# A minibinder against a Salmonella enterica bacteriophage protein

The site on this bacteriophage protein from Salmonella enterica posed a mixed chemical problem. Spread over helices, strands and loops, it combined leucines, valines and aromatic rings with charged side chains, several of them arginines. A binder had to cover the nonpolar surface while leaving those charges either paired or in reach of water.

Target sequence: MESDTENELANVVMFPSKEEEPKDIAGYIYERGEYCHHPSIFVNEHDRQCRCQKCGAIIEPFDYLLDLAKKRTRMAGDVKALRHEEKYRRENIEKLIQIEKNAKARIKRLNRKQNAE

Starting binder, 72 residues: GSAQQVRDMIEDVSRNRRTVKTLIRVLAEAVASARAEAGGADEARRLAALLAFLRQVKRWQDDDLAELYDLQ

Predicted complex (target, then binder):
């Protein structure tokens, strides 16, 4: 049996802690201790809302999409840098392979010289 | 290092891609609903434009994942 009393109390009591009476329409801003970068968003299909999984904030869909575009731009720069580093690393490995090859050839020549004596 | 950076980017794009797919589904239903309502043509047009943009975002995410996977 659901009643109006349950609805009414839920609305009044949802405010945290025992201080409840005070509800200041004009003034009280609930501040979080840290800013949230909203790293993970989920979509509530029933309520048609986007929410941050980390902090629960309702995220305006356009703001989410704008952030995605900004992240993509930064990611493109990161990918370019990573491809440059991979090319440089590959070139260094090729140099090291050549150094090893030359050293083996030198050892082989020294061994032949020693055996000829 | 660099391998972890690539894995982190893959996870981030993958997570957002799942969200974009859900937004696409929800928005497609909203477009259909707006088209069915009297006087809803302007709303449906605005929502359809956003839907087209979301589909383009998903194509970009697919391209980005392919490139990140190639770096892995």
């Amino acid at each position: 049996m659901e009643s109006d009393t349950e609805n009414e109390l839920a609305n009044v009591v949802m405010f945290p802690s025992k201080e409840e009476e005070p509800k200041d329409i004009a003034g009280y801003i609930y501040e979080r201790g840290e800013y949230c970068h909203h790293p993970s968003i989920f979509v509530n299909e029933h309520d048609r809302q986007c929410r941050c999984q980390k902090c629960g904030a309702i995220i305006e869909p356009f703001d989410y999409l704008l952030d995605l575009a900004k992240k993509r731009t930064r990611m493109a720069g990161d990918v370019k840098a990573l491809r440059h580093e991979e090319k440089y690393r590959r070139e260094n490995i090729e140099k090291l392979i050549q150094i090893e090859k030359n050293a083996k050839a030198r050892i082989k020549r020294l061994n032949r010289k020693q055996n000829a004596e | 290092g660099s391998a972890q950076q690539v894995r982190d980017m893959i996870e981030d794009v993958s997570r957002n891609r799942r969200t974009v797919k859900t937004l696409i589904r929800v928005l497609a239903e909203a477009v259909a609903s707006a088209r069915a309502e009297a006087g809803g043509a302007d709303e449906a047009r605005r929502l359809a434009a956003l839907l087209a943009f979301l589909r383009q975002v998903k194509r970009w995410q697919d391209d980005d994942l392919a490139e990140l996977y190639d770096l892995q």

Each round placed one or two mutations in the template, meaning the best binder up to that point. All structures and outcomes were computational predictions, and none was tested by experiment.

## The binder's N-terminus

Round 1 changed Ser2 to Pro, and the binder was then predicted to bind the target more readily. The serine had donated a hydrogen bond to target Glu85, whereas the proline only grazed target Leu82, so the contacts did not explain the gain. Proline often suits the first turn of a helix, which may have helped. This variant became the template.

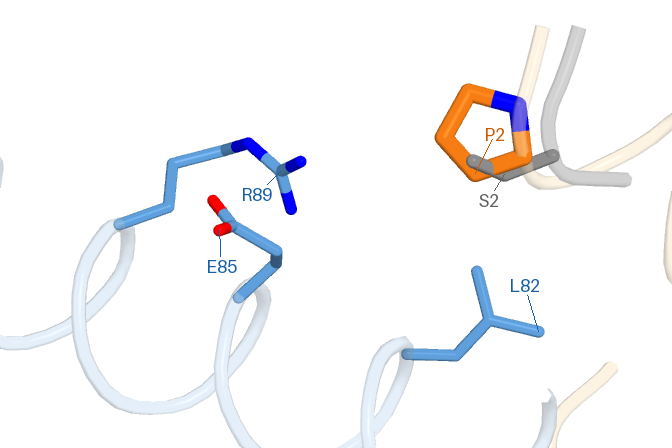
Ser2 to Pro, with the old side chain in gray, the new one in orange, and target Leu82, Glu85 and Arg89 in blue. Dashes in these pictures mark polar contacts in a single prediction; the description keeps to bonds found in a majority of the models.

## Around target Pro61, Leu65 and Arg48

Round 2 combined Ala30 to Met with Leu54 to Ala, and the computed outcome was positive for binding. On the binder's first helix, Met30 lay against target Arg48, which the alanine had scarcely reached. On the second, the smaller Ala54 still met target Leu65.

Binder Leu23 also shifted from target Tyr64 to Pro61 and Leu65, and binder Leu50 picked up the same proline, although binder Asp64 lost its packing against target Arg72. The helices may have settled into a better fit, but neither mutation could be credited alone. Both were carried forward.

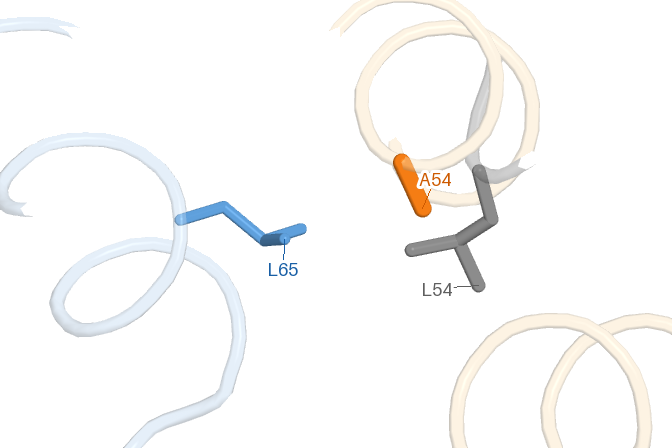
Leu54 to Ala, beside target Leu65.

In round 3, the Leu23 to Asn variant was expected to bind far more weakly than the template. The leucine had nestled among target Val43, Pro61 and Leu65, and with asparagine no reliable bound arrangement emerged. A polar amide probably gave up water here without finding hydrogen-bond partners. Leu23 stayed.

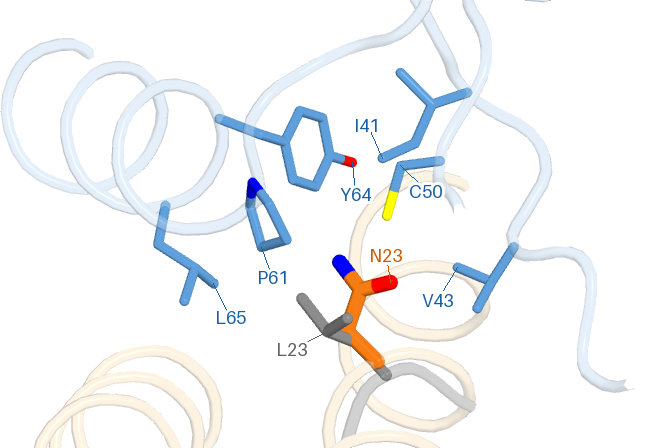
Leu23 to Asn, overlaid on the template's pose, among target residues including Val43, Pro61 and Leu65.

## Along target Tyr64, Arg72 and Met75

Round 4 assessed Asn16 to Met together with Arg25 to Glu, and modelled binding was about as strong as the template's. Met16 kept the contact with target Leu68 but gave up the hydrogen bond to target Tyr64, while Glu25 lost the salt bridge to target Glu45. Binder Met9 gained target Asp78, and binder Val13 left target Met75. Neither polar link appeared essential, and the template was unchanged.

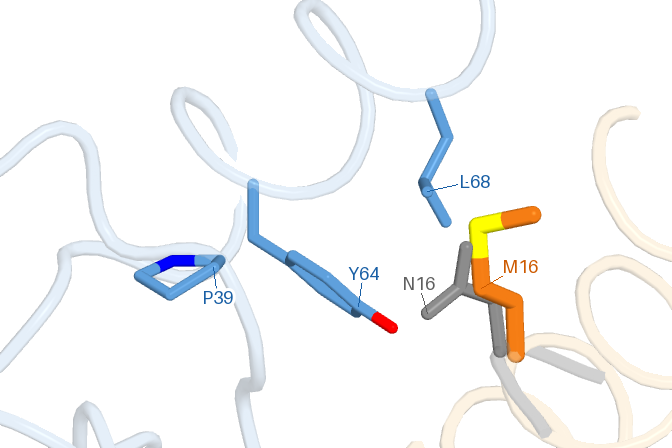
Asn16 to Met, with target Pro39, Tyr64 and Leu68.

Asp64 to Trp, in round 5, was expected to leave binding much as it was. This second-helix aspartate had paired with target Arg72 and touched Met75. Tryptophan spread across target Arg72, Met75, Ala76 and Val79, and binder Val6 and Met9 gained contacts too. The added packing may simply have offset the lost salt bridge. The mutation was not kept.

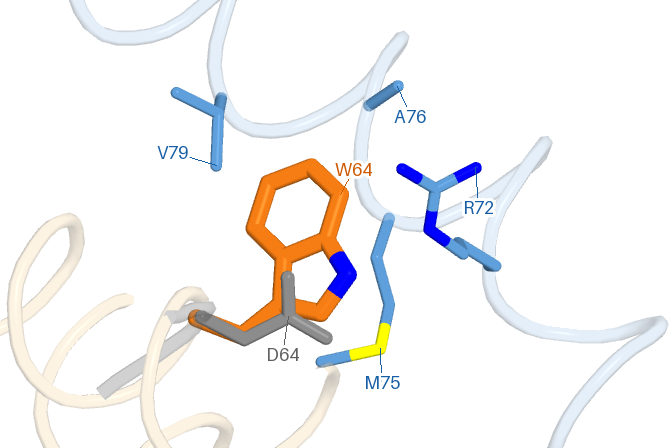
Asp64 to Trp, with target Arg72, Met75, Ala76 and Val79.

Introducing Val13 to Thr and Thr19 to Leu in round 6 lowered predicted binding. On the first helix, the more polar Thr13 retained little of valine's contact with target Met75. Leu19 still rested on target Ile41 and Tyr64 but had no hydroxyl to bond with the Ile41 backbone. Either change, or leucine's extra bulk, could have been responsible, and both mutations were dropped.

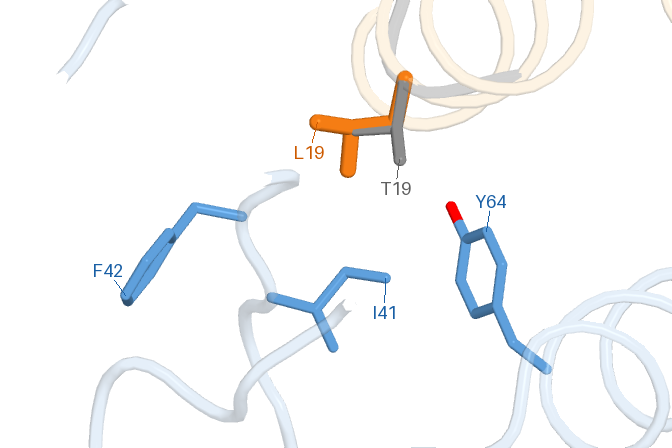
Thr19 to Leu, with target Ile41, Phe42 and Tyr64 and the earlier binder overlaid on the new pose.

## The target's nonpolar helix face and Arg48

Round 7 shortened Leu50 to Val, and the binder was now predicted to bind far less readily. Leu50 had extended from the second helix to target Pro61 and Phe62, but the variant could not be placed on the target with confidence. Being nonpolar was apparently not enough: valine has less reach, and its branching next to the backbone suits helices less well. Leucine was retained.

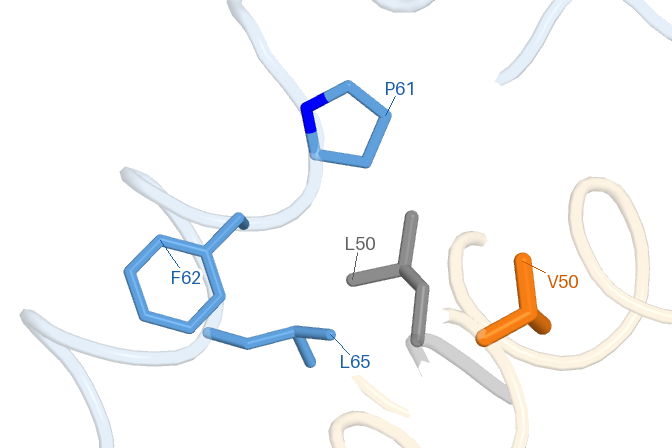
Leu50 to Val, overlaid on the template's pose, with target Pro61, Phe62 and Leu65.

For Val57 to Trp in round 8, the computed effect on binding was roughly flat. Valine had touched target Leu65 and Leu68. Tryptophan added target Ala69 and Arg72, plus a hydrogen bond to the Leu65 backbone. However, binder Leu23, Ala54 and Trp60 lost their respective contacts with target Val43, Leu65 and Ala69, suggesting that the ring gained ground at their expense. Val57 stayed.

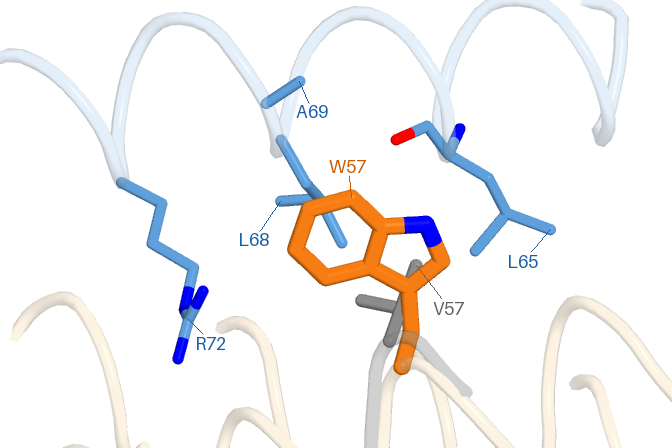
Val57 to Trp, with target Leu65, Leu68, Ala69 and Arg72.

The Met30 to Trp variant of round 9 was expected to bind much more weakly than the template. Methionine had lain against target Arg48, whereas tryptophan yielded no dependable model of the complex. An indole can stack on arginine, but here the rigid ring probably lacked the room that a flexible chain had found. It was discarded.

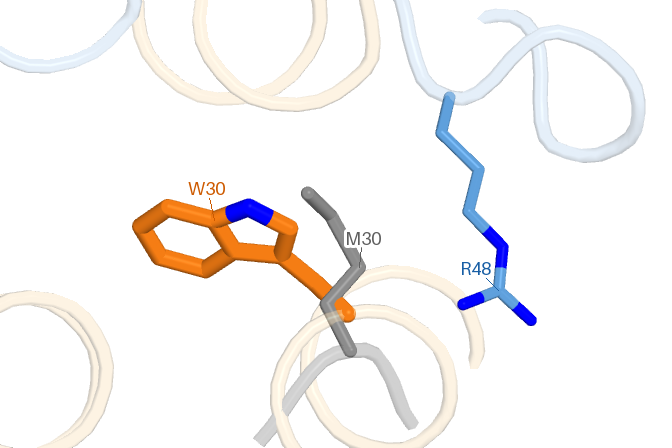
Met30 to Trp, overlaid on the template's pose, beside target Arg48.

## The target helix from Met75 to Arg83

Round 10 examined Glu67 to Tyr, and the variant was modelled as binding about as strongly as the template. Tyrosine preserved the contact with target Val79 and replaced the salt bridge to target Arg83 with packing and a hydrogen bond. Binder Asp70 lost its own bridge to that arginine, and binder Val13 left target Met75. The exchange seemed even and was not adopted.

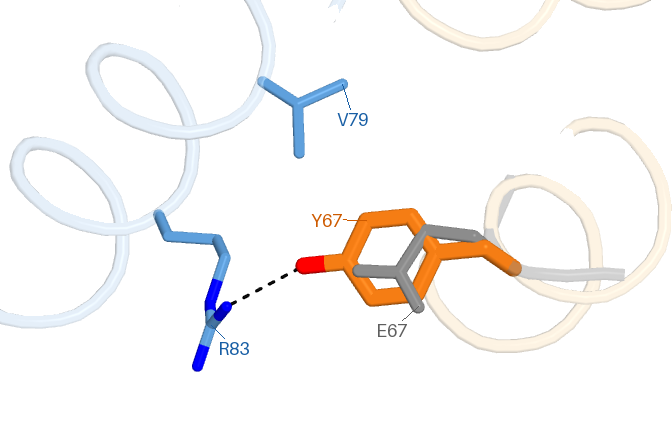
Glu67 to Tyr, with target Val79 and Arg83 and the earlier binder overlaid on the new pose.

In round 11, Met9 to Ile was expected to make little difference to binding. Both side chains reached from the first helix to target Met75, and binder Asp64 regained its packing against target Arg72. Either nonpolar shape appeared adequate, and the template kept methionine.

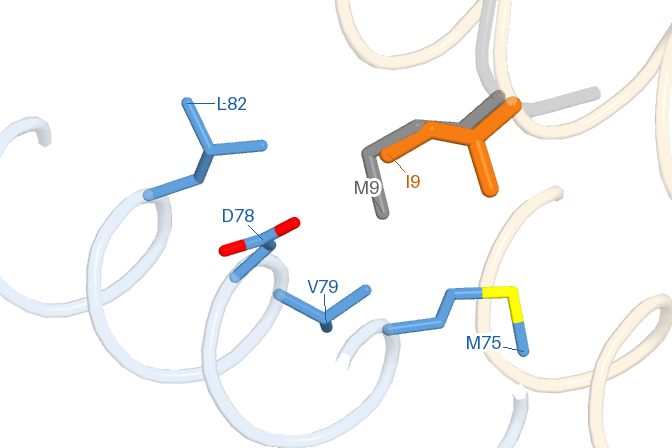
Met9 to Ile, with target Met75, Asp78, Val79 and Leu82.

## Across the target's helices, from Tyr64 to Arg83

Introducing Val20 to Phe in round 12 sharply lowered predicted binding. Valine had touched target Leu65, and the ring reached target Tyr64 and Leu68 as well. Yet binder Thr19 came away from target Tyr64, and binder Leu23 from target Pro61. The larger residue probably acted as a wedge under the first helix, so its extra contacts were a poor guide to fit. Val20 remained.

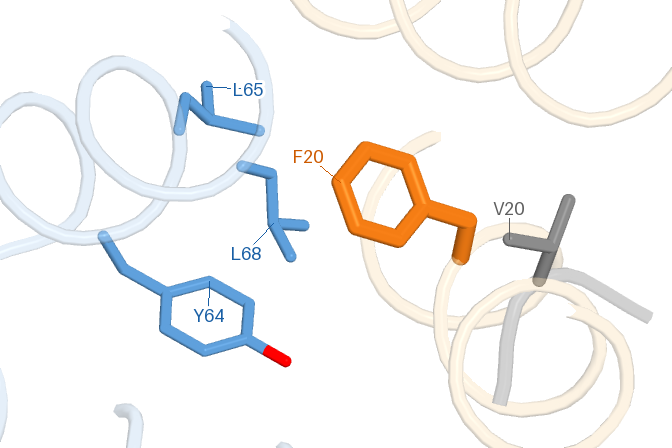
Val20 to Phe, with target Tyr64, Leu65 and Leu68.

Round 13 paired Val13 to Phe with Glu67 to Gly, after which the binder was predicted to bind far less readily. Phe13 still met target Met75, but Gly67 lost target Val79 and only brushed Arg83. Binder Leu50 and Asp64 also parted from target Pro61 and Met75, respectively. Glycine may have loosened the second helix, or phenylalanine may have crowded the interface; the pairing left this open. Neither was kept.

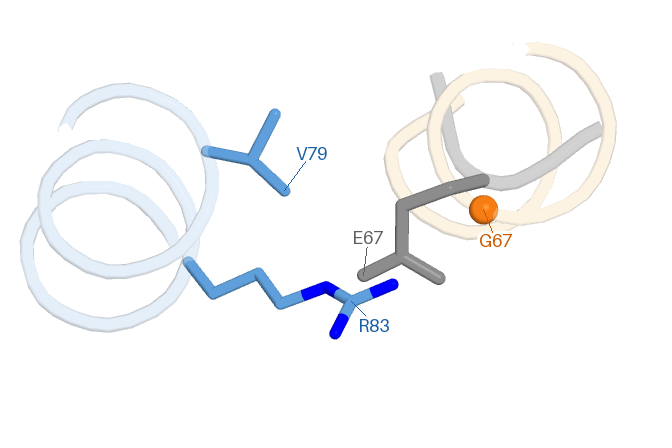
Glu67 to Gly, with target Val79 and Arg83.

Round 14 compared Arg25 to Thr plus Glu67 to Arg with the template, and computed binding was essentially level. Thr25 had no lasting contact with the target, and Arg67 sat near the like charge of target Arg72. Their predecessors' salt bridges to target Glu45 and Arg83 were gone, perhaps at little cost because water screens exposed charges. The template stood.

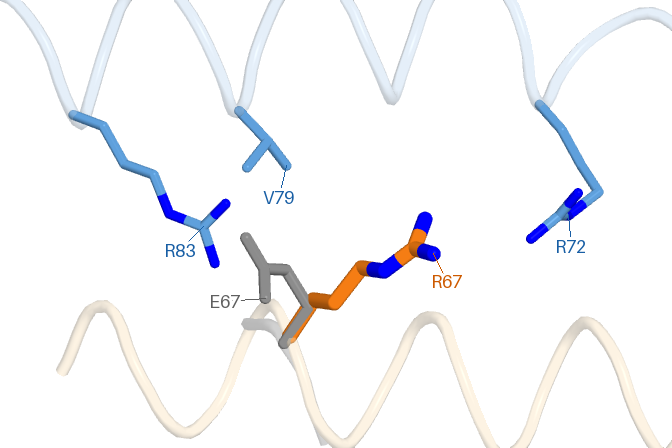
Glu67 to Arg, with target Arg72, Val79 and Arg83.

With Asn16 to Met alone, the round 15 variant was expected to bind about as tightly as the template. As in round 4, the hydrogen bond to target Tyr64 disappeared, the contact with target Leu68 persisted, and binder Met9 reached target Asp78. This supported the inference that the hydrogen bond was dispensable. Asn16 was retained.

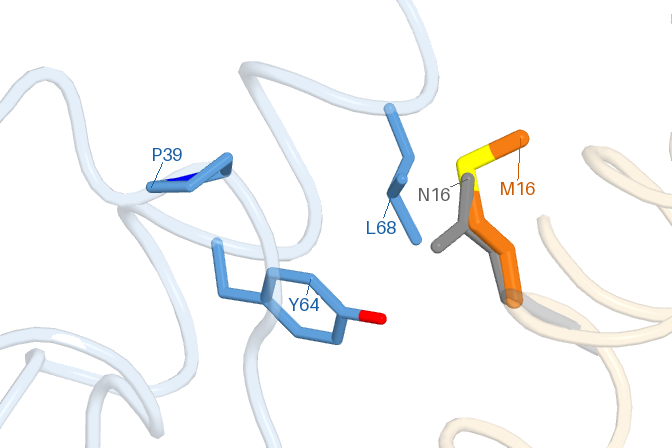
Asn16 to Met as a single mutation, with target Pro39, Tyr64 and Leu68.

## The target strand at Arg48

Round 16 assessed Ser33 to Asp, and the variant was predicted to bind more strongly than the template. Serine had made no persistent contact with the target, while aspartate formed a salt bridge with target Arg48. Adding a complementary charge at an unused first-helix position plausibly explained the gain, even though binder Val13 lost target Met75. This became the new template.

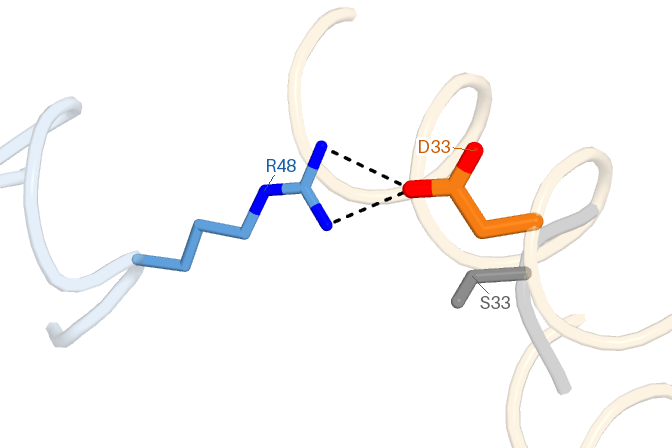
Ser33 to Asp, beside target Arg48.

Met30 to Ser, in round 17, was expected to leave binding about where it stood. A hydrogen bond to target Arg48 replaced methionine's packing against it. With Asp33 present, at least, a small polar residue seemed to serve equally well, consistent with bulk having been tryptophan's problem. Met30 stayed.

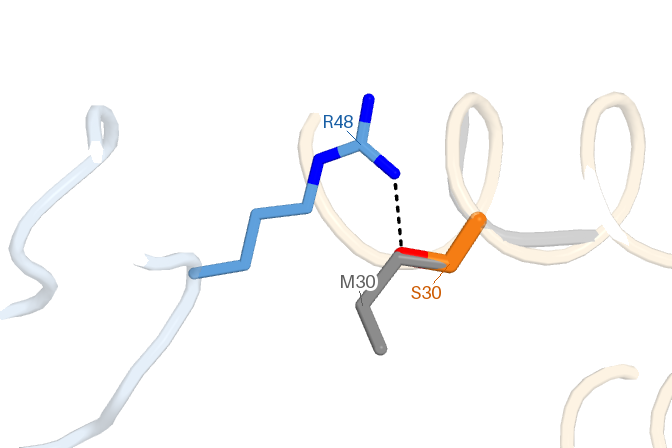
Met30 to Ser, with target Arg48 and the earlier binder overlaid on the new pose.

## Beside target Ile41 and Tyr64

Introducing Asn16 to Asp in round 18 left predicted binding essentially intact. The similarly shaped aspartate kept both the hydrogen bond to target Tyr64 and the contact with target Leu68. Its charge brought no evident benefit, and it was not carried forward.

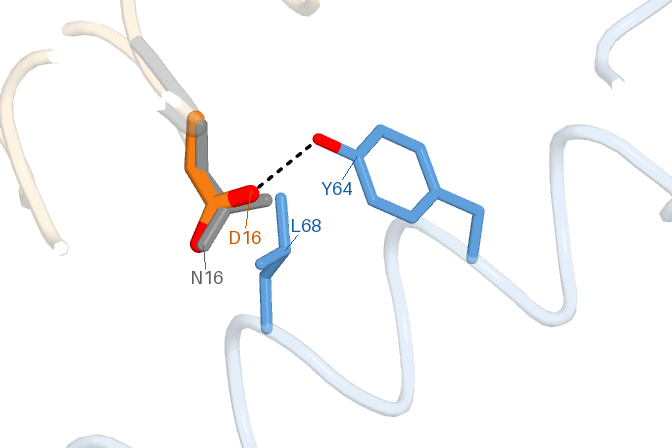
Asn16 to Asp, with target Tyr64 and Leu68.

Round 19 changed Thr19 to Val, and the binder was predicted to bind much as before. Valine stayed on target Tyr64 but lost the backbone hydrogen bond to target Ile41 and the packing against Ile41 and Phe42. Binder Leu23 also left target Val43. This tolerance suggested that the setback in round 6 owed more to leucine's size or to Thr13 than to the missing hydroxyl. Thr19 was kept.

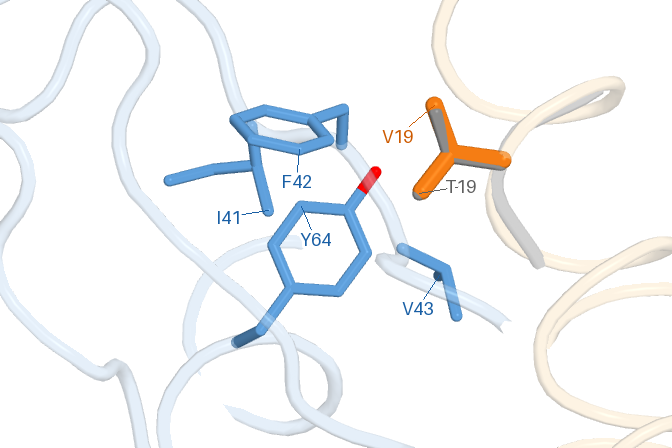
Thr19 to Val, with target Ile41, Phe42, Val43 and Tyr64.

## The whole interface

The best design was the template from round 16, carrying Ser2 to Pro, Ala30 to Met, Ser33 to Asp and Leu54 to Ala. Its predicted binding was far better than that of the starting binder, and its interface was modelled with confidence.

Final sequence: GPAQQVRDMIEDVSRNRRTVKTLIRVLAEMVADARAEAGGADEARRLAALLAFARQVKRWQDDDLAELYDLQ

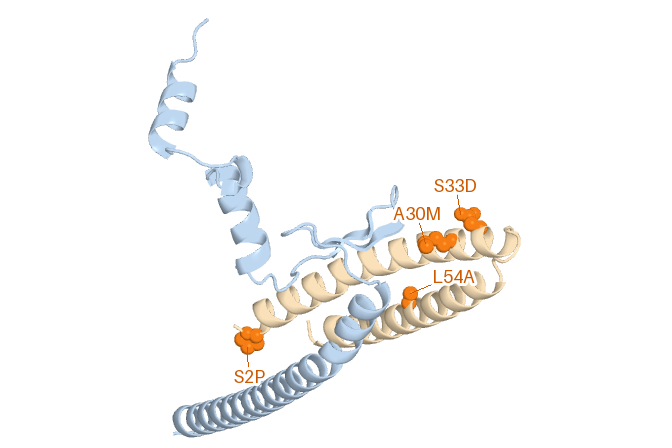
The final complex, with the target in pale blue, the binder in pale orange, and side chains that differ from the start as orange spheres.

The predictions favored a closely fitted nonpolar core. Binder Leu23 covered target Val43, Cys50, Pro61 and Leu65, and binder Leu50 covered target Pro61 and Phe62; both positions appeared to need a leucine-like side chain. Binder Phe53, Ala54 and Val57 gathered around target Leu65. Beyond the core, the predictions favored proline at binder position 2 and an aspartate at 33 to join binder Glu29 beside target Arg48. Met30 and Ala54 helped as a pair, though serine later served as well at 30.

Several polar contacts were negotiable. Binder position 16 accepted methionine or aspartate, 19 accepted valine, and the salt bridges from 25, 64 and 67 could be exchanged or lost with little predicted effect.

The changes to avoid, by these predictions, were a polar residue at binder position 23, a shorter branched one at 50, and large aromatic rings at 20 or 30. Glycine at 67, leucine at 19 and replacements of Val13 also warranted caution, although each was seen only alongside another mutation.